# Substitutions in a minibinder against Pin1

The target is the peptidyl-prolyl cis-trans isomerase Pin1 from Pentapetalae.

Target sequence: MASRDQVKASHILIKHQGSRRKASWKDPEGKIILTTTREAAVEQLKSIREDIVSGKANFEEVATRVSDCSSAKRGGDLGSFGRGQMQKPFEEATYALKVGDISDIVDTDSGVHIIKRTA

Starting binder: QSRREKRRQLKRKMEELMREFRQLQREFEQAVRQQNYGAQIDAISAQEAAVLQMKMILEQLRKIDVALMYYYYPYYIYYKGQFEYNFNWHYENQ

Modelled complex:
Amino acid sequence: MASRDQVKASHILIKHQGSRRKASWKDPEGKIILTTTREAAVEQLKSIREDIVSGKANFEEVATRVSDCSSAKRGGDLGSFGRGQMQKPFEEATYALKVGDISDIVDTDSGVHIIKRTA
Amino acid sequence: QSRREKRRQLKRKMEELMREFRQLQREFEQAVRQQNYGAQIDAISAQEAAVLQMKMILEQLRKIDVALMYYYYPYYIYYKGQFEYNFNWHYENQ
């Protein structure tokens, strides 16, 4: 039997000059990331979240274009995971969501995220 | 002089990216053994960035030192393939 405590989530990650790895498919040389403050990344992501929650933008479409994670190729989909399998702030935020809900800004070593729990 | 300096900088960066990719591969394999999905996708994402940088370097070398471009091309293809394999494997093995 697979773990009974699994969740499924998608996310949008914005990297900044404090991120553990300062490059991505969208910015392979890190030119933008290296000059993006954490505060600027948070402000961008708050605007994105507001547009998605209000129905002006689609989560998966924005993730595909904007997210600094390779999961952008799958609309931000990270698949299923259990406890102990993601960075702690990410895990905690995901488990606290109802299915269908989108988190507040989540800060990890990778950068800043919003998370959509899909199962 | 500027062309020779540019070629040297591109060669140095390419070698650095190849070393970085290999380190990321070790990190990915460790994350797989630990069932750490977050670390897996983090390593894969960094591998993708490295491969795209390699491609950008090859495009520049094509203009100033085609022989050196051909020397690196098989390595780029190998690392690109490894990234693609890891990405697909990660989602197939959840």

All structures here come from a model, and all effects on binding are computed from them rather than measured.

## Y37T

Is Y37T predicted to make the binder less effective?

Result: Yes, less effective. Binder Y37, in helix 2, rests against target Q85 and shares a backbone hydrogen bond with it. Threonine keeps both interactions and adds packing with target F81 and M86, so the contacts don't explain the decline. The starting design remains the incumbent, the best so far.

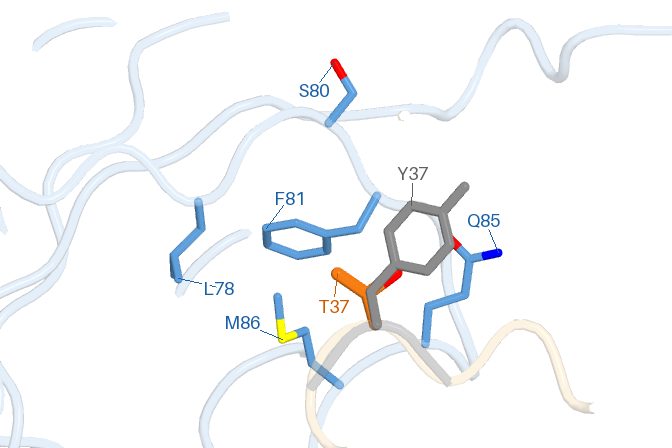
Y37T, with the old side chain gray, the new one orange, and target L78, S80, F81, Q85 and M86 blue. Throughout, dashed lines are the polar contacts of just the one model drawn; the text follows the consensus of the predictions, so the two can differ.

## S45D and L52R

Is the S45D, L52R variant expected to bind better than the incumbent?

Result: No, it's predicted to be a poorer binder. In helix 2, D45 keeps serine's hydrogen bonds to target S70 and adds contact with C69. Binder R52 still lies against target W25 and P28, but brings a positive charge near K73. Repulsion is a plausible cause, though neither substitution is tested alone and binder Y91 also loses its hydrogen bond to target D77.

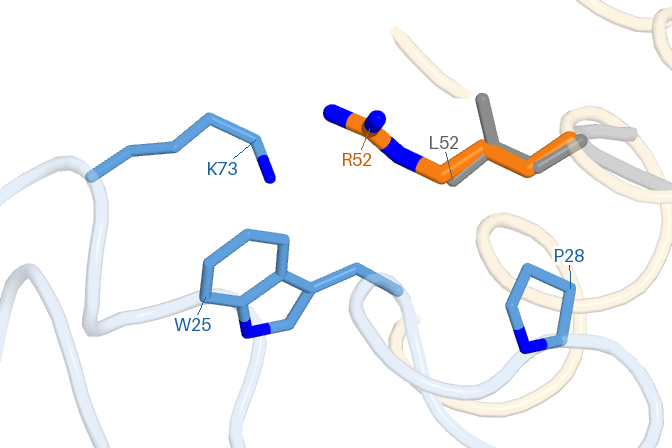
L52R beside target W25, P28 and K73.

## Y37K

Can Y37K be regarded as beneficial for predicted binding?

Result: No, it is inconsequential in the model. Lysine preserves the contacts with target Q85, adds packing against F81 and hydrogen-bonds to the backbone of S80. These additions bring no clear gain, and the incumbent stays.

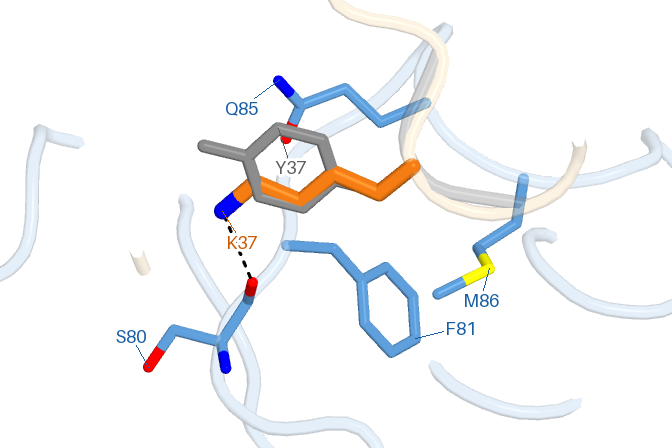
Y37K beside target S80, F81, Q85 and M86.

## G38S

True or false: G38S would boost predicted affinity.

Result: False; predicted affinity goes down. Binder G38, in helix 2, makes a backbone hydrogen bond with target Q85. Serine retains it, touches target M86 and bonds to the backbone of Q87. Despite those additions, even a small side chain may be awkward where the two backbones meet.

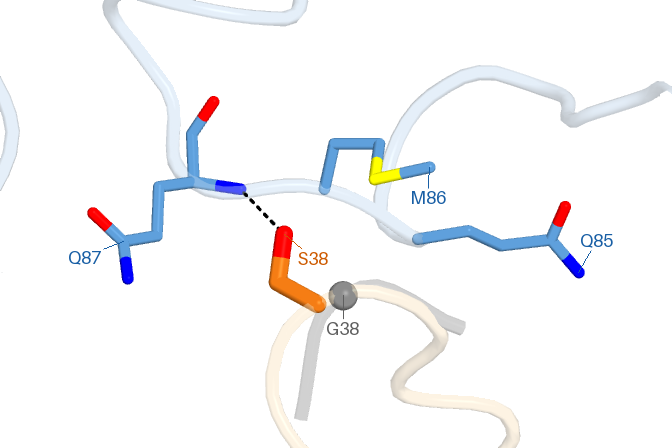
G38S beside target Q85, M86 and Q87.

## A46E and E48S

Better, worse or a tie: how does the A46E, E48S variant fare?

Result: Far worse, by prediction. In the incumbent's helix 2, A46 only grazes target R21, while E48 lies against target W25, hydrogen-bonds to S70 and forms a salt bridge with K73. The variant cannot be placed reliably on Pin1. A short, neutral serine probably cannot do glutamate's work, though A46E may contribute.

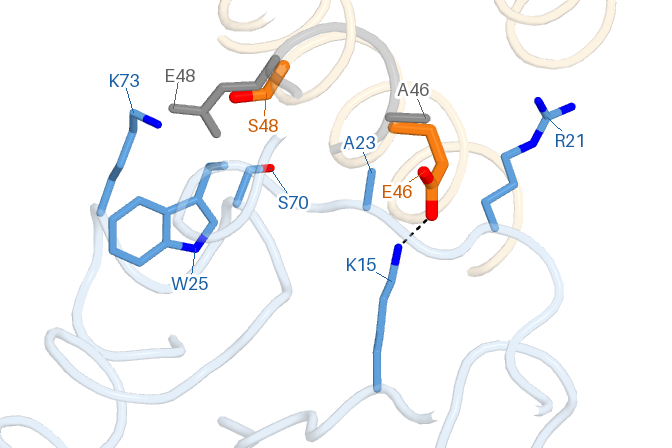
E48S and A46E with target K15, R21, A23, W25, S70 and K73.

## A43V and I57V

Weaker or stronger: the modelled binding with A43V and I57V?

Result: Neither. Both helix 2 positions start without a stable target contact. V43 just brushes target R21, and V57 still has no partner. Binder I41 gains packing with target C69, and binder Y91 with target D77, but the incumbent holds.

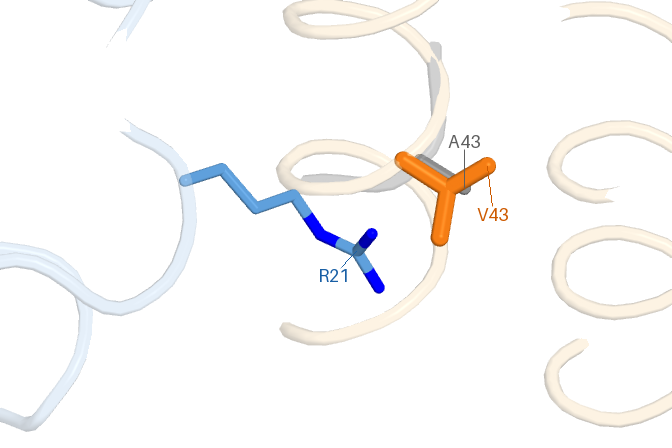
A43V near target R21.

## L52Y

Does L52Y make the binder less effective in the model?

Result: No; it is predicted to be about equally effective. Tyrosine lies against target W25 and P28 as leucine does, suggesting that this nonpolar patch accepts either an aliphatic chain or an aromatic ring. Leucine stays.

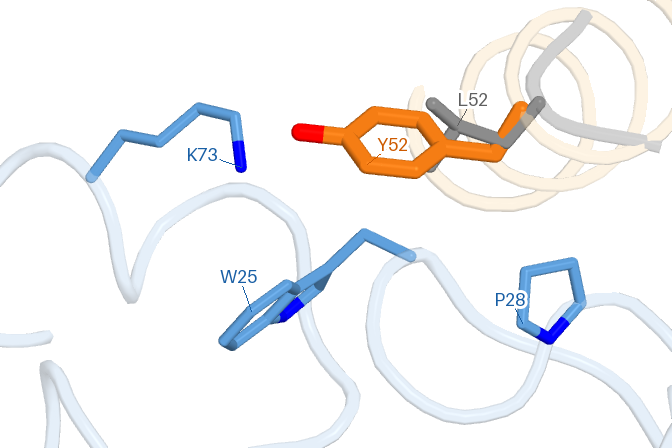
L52Y beside target W25, P28 and K73.

## A46W and Q53R

Is the A46W, Q53R variant a better predicted binder than the incumbent?

Result: No, a poorer one. In helix 2, W46 spreads over target R21, K22 and A23, where alanine hardly reached R21. Binder R53 stays against target P28 and E29 but loses glutamine's hydrogen bond to the P28 backbone. That loss or tryptophan's bulk may outweigh the new contacts, which include some between binder Y37 and target L78.

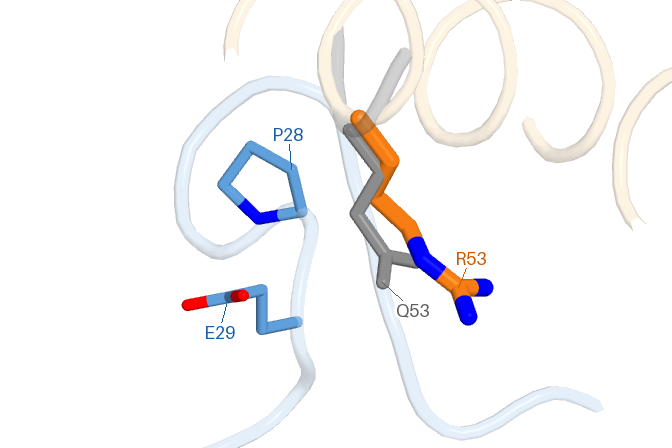
Q53R beside target P28 and E29.

## Y37K and F83W

Can Y37K with F83W be considered beneficial for engaging Pin1?

Result: Yes, the pair is predicted to be beneficial. K37 again adds contacts with target S80 and F81. In helix 3, W83 rests against target K73 as phenylalanine did, and its larger ring may cover the lysine better. Since Y37K alone was a tie, the gain appears to need F83W. Both substitutions pass into the new incumbent.

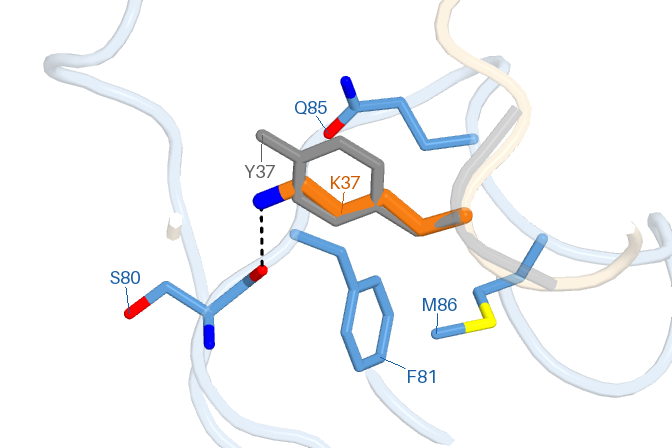
Y37K with target S80, F81, Q85 and M86.

## A49Y and L52M

True or false: A49Y with L52M would raise computed affinity.

Result: False; computed affinity falls sharply. In the incumbent's helix 2, A49 nestles against target A23 and S24, and L52 against target W25 and P28. The variant yields no trustworthy binding arrangement. Tyrosine may be too large for alanine's space, although a contribution from methionine cannot be excluded.

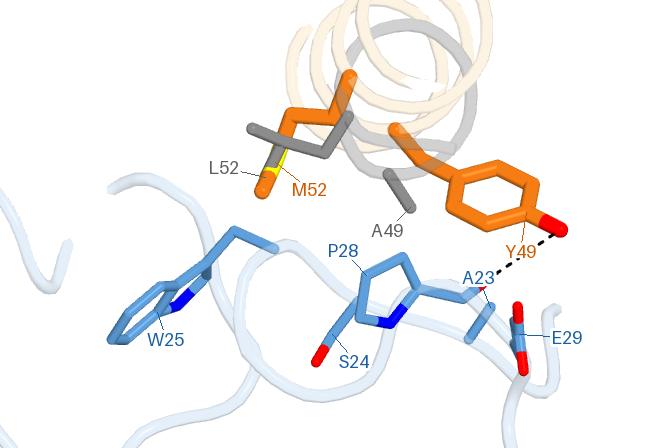
A49Y and L52M with target A23, S24, W25, P28 and E29.

## N36D

Which tag fits the N36D variant: better, worse or tie?

Result: A predicted tie. This binder loop position only skims target Q85 with either side chain. Elsewhere, binder D42 regains the salt bridges to target R20 and R21 seen in the starting design, without evident benefit. The incumbent is unchanged.

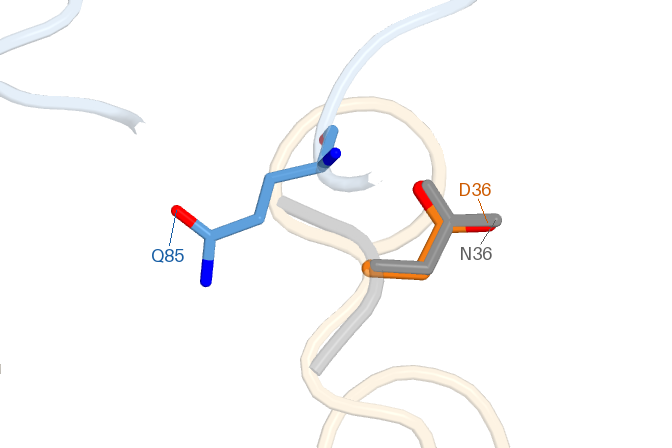
N36D near target Q85.

## Y91R

Weaker or stronger: the binder with Y91R?

Result: Weaker, in the model. Y91, in helix 3, lies against target R74 and L78 and hydrogen-bonds to the backbone of D77. Arginine keeps only the R74 contact, and binder Q94 loses its bond to the target's S80 backbone. A neutral ring probably suits this arginine and leucine surface better than another positive charge does.

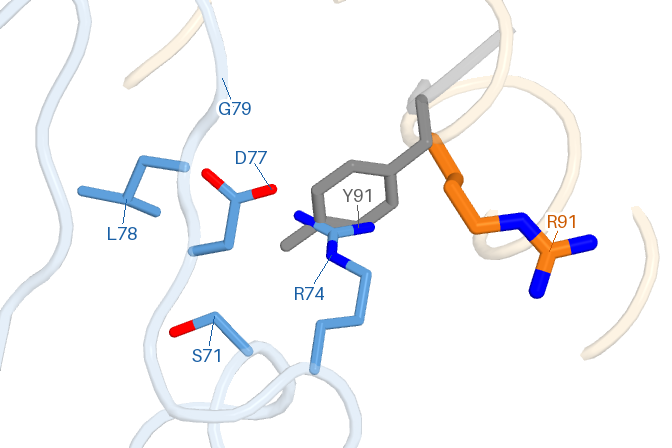
Y91R beside target S71, R74, D77, L78 and G79.

## E48G

Is E48G expected to leave the binder less effective?

Result: Yes, far less effective by prediction. Glycine gives up glutamate's contacts with target W25, S70 and K73, and the binder settles in a different position. This single substitution suggests that E48 is an anchor, though glycine may also destabilize helix 2.

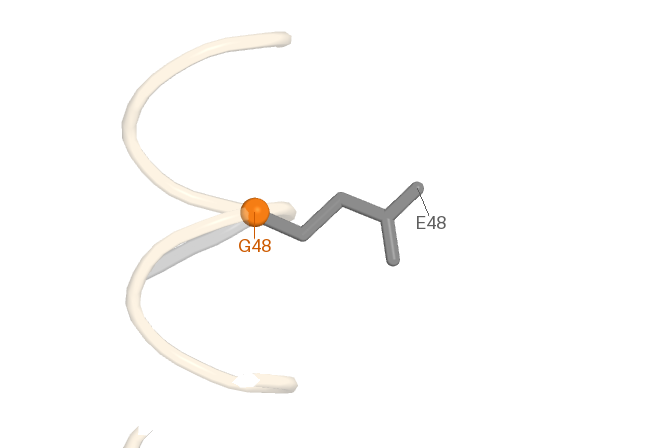
E48G, with the old binder laid onto the new pose and no target residue close enough to draw.

## A43V

Does A43V give a better predicted binder than the incumbent?

Result: Yes, a better one. Alanine has no lasting target contact, and valine only brushes target R21. Meanwhile, target R20 trades its salt bridge with binder E27 for one with binder D42. The contacts don't clearly explain the gain, and the earlier tie involved both I57V and a different incumbent. A43V is carried forward with Y37K and F83W.

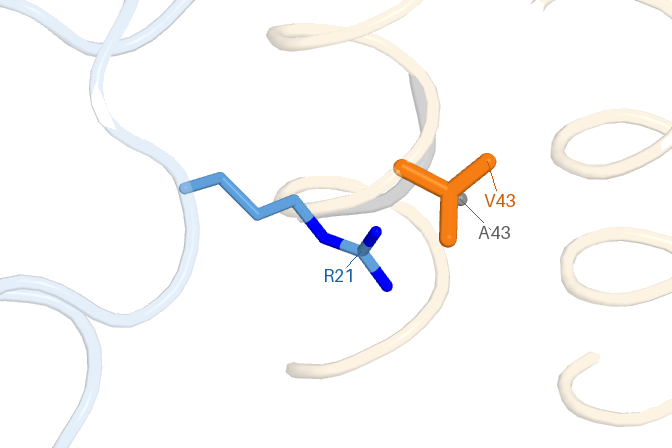
A43V beside target R21.

## D42I and L52F

Can D42I with L52F be counted as beneficial for binding?

Result: No, the pair is predicted to be severely detrimental. The binder shifts, losing both D42's salt bridge to target R20 and L52's packing against target W25 and P28. Neither replacement finds a stable partner. Because position 52 tolerated tyrosine, losing the helix 2 aspartate is the likelier cause, though it is not isolated.

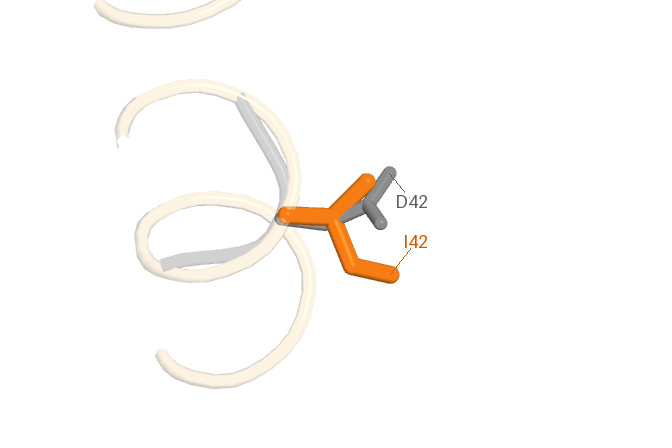
D42I, with the old binder overlaid on the new pose and no target residue near enough to show.

## D42L and E48W

True or false: D42L with E48W would increase predicted affinity.

Result: False; predicted affinity drops steeply. Two acidic residues that paired with target R20 and K73 become hydrophobic, and E48's contacts with target W25 and S70 vanish too. The binder docks differently, with neither new residue engaged. Lost charge pairing is a reasonable explanation, but each substitution's share is unknown.

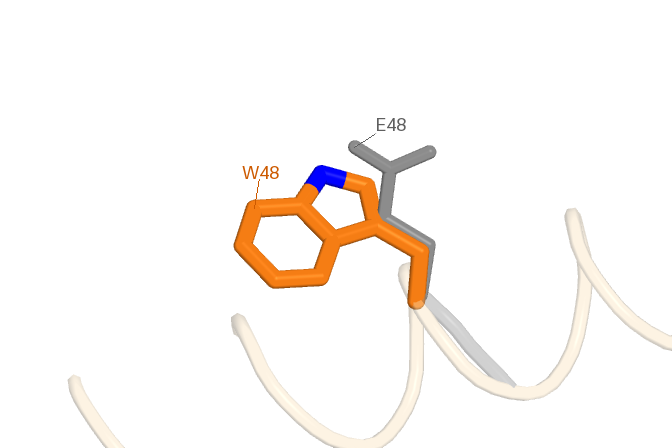
E48W, with the old binder superimposed on the new pose and no target residue within drawing range.

## E27Q and I41V

Better, worse or tie: where does the E27Q, I41V variant land?

Result: Far worse, as computed. In the incumbent, E27 in helix 1 forms a salt bridge with target R21, while I41 in helix 2 fits against target C69 and L78. The model finds no dependable placement for the variant. Removing a charge, shortening a hydrophobic side chain, or both could be responsible.

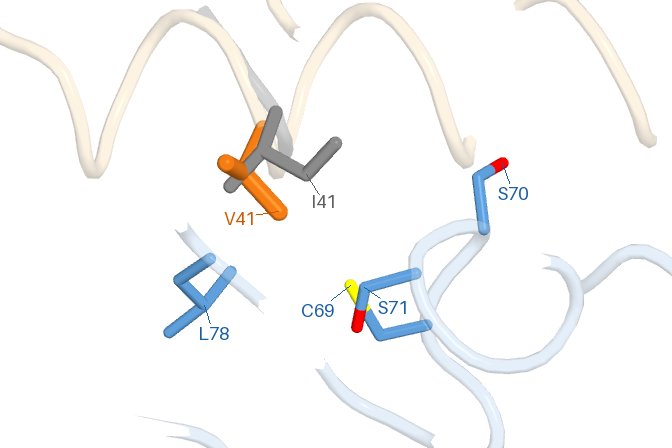
I41V with target C69, S70, S71 and L78.

## W83F

Weaker or stronger: the binder with W83F?

Result: Weaker, by prediction. Phenylalanine still touches target K73, but binder D42 loses its salt bridge to target R20. This reversal isolates position 83 and supports a benefit from tryptophan, perhaps through its broader ring. W83 stays.

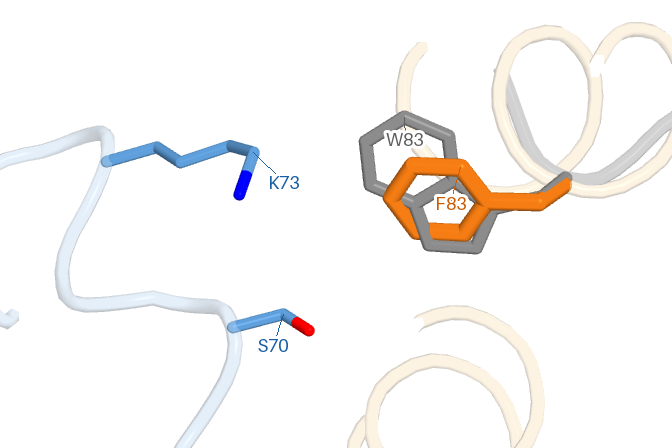
W83F beside target S70 and K73.

## The design with Y37K, A43V and F83W

The overall best design carries these three substitutions. It is predicted to bind far better than the start, and its interface is modelled with confidence.

Final binder: QSRREKRRQLKRKMEELMREFRQLQREFEQAVRQQNKGAQIDVISAQEAAVLQMKMILEQLRKIDVALMYYYYPYYIYYKGQWEYNFNWHYENQ

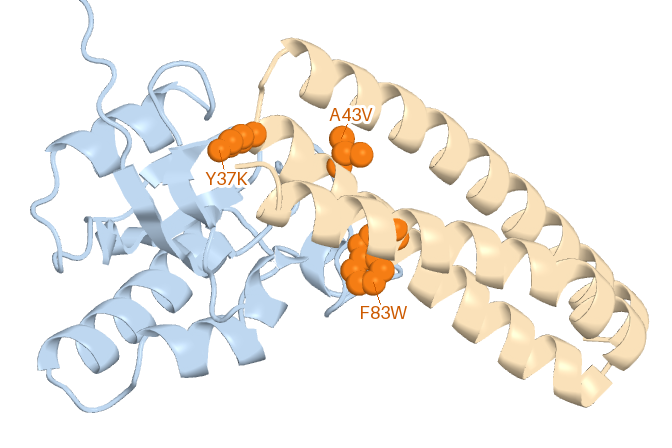
The final complex, with Pin1 pale blue, the binder pale orange, and the side chains that differ from the start as orange spheres.

## What Pin1 wants from a binder

The predictions favor acidic side chains facing the target's basic residues. The clearest case is binder E48, which reaches target W25, S70 and K73. Binder D42 and E27 pair with target R20 and R21 and also look worth keeping, though they were changed only in double substitutions.

Along helix 2, the favored design has glycine at 38 against the target's Q85 backbone, isoleucine at 41, a small alanine at 49, and hydrogen-bonding S45 and Q53. Of these, only G38 was tested alone. Valine is preferred to alanine at 43 in the final background. Position 37 accepts tyrosine or lysine but fares worse with threonine, and 52 accepts leucine or tyrosine. On helix 3, the predictions favor aromatic rings: tryptophan at 83 against target K73, and tyrosine at 91 against target R74 and L78.

They argue against stripping the acidic residues or placing arginine at 91, and more tentatively against arginine at 52 or bulk at 49. Extra contacts alone are a poor guide, since several variants gain them with no rise in predicted affinity.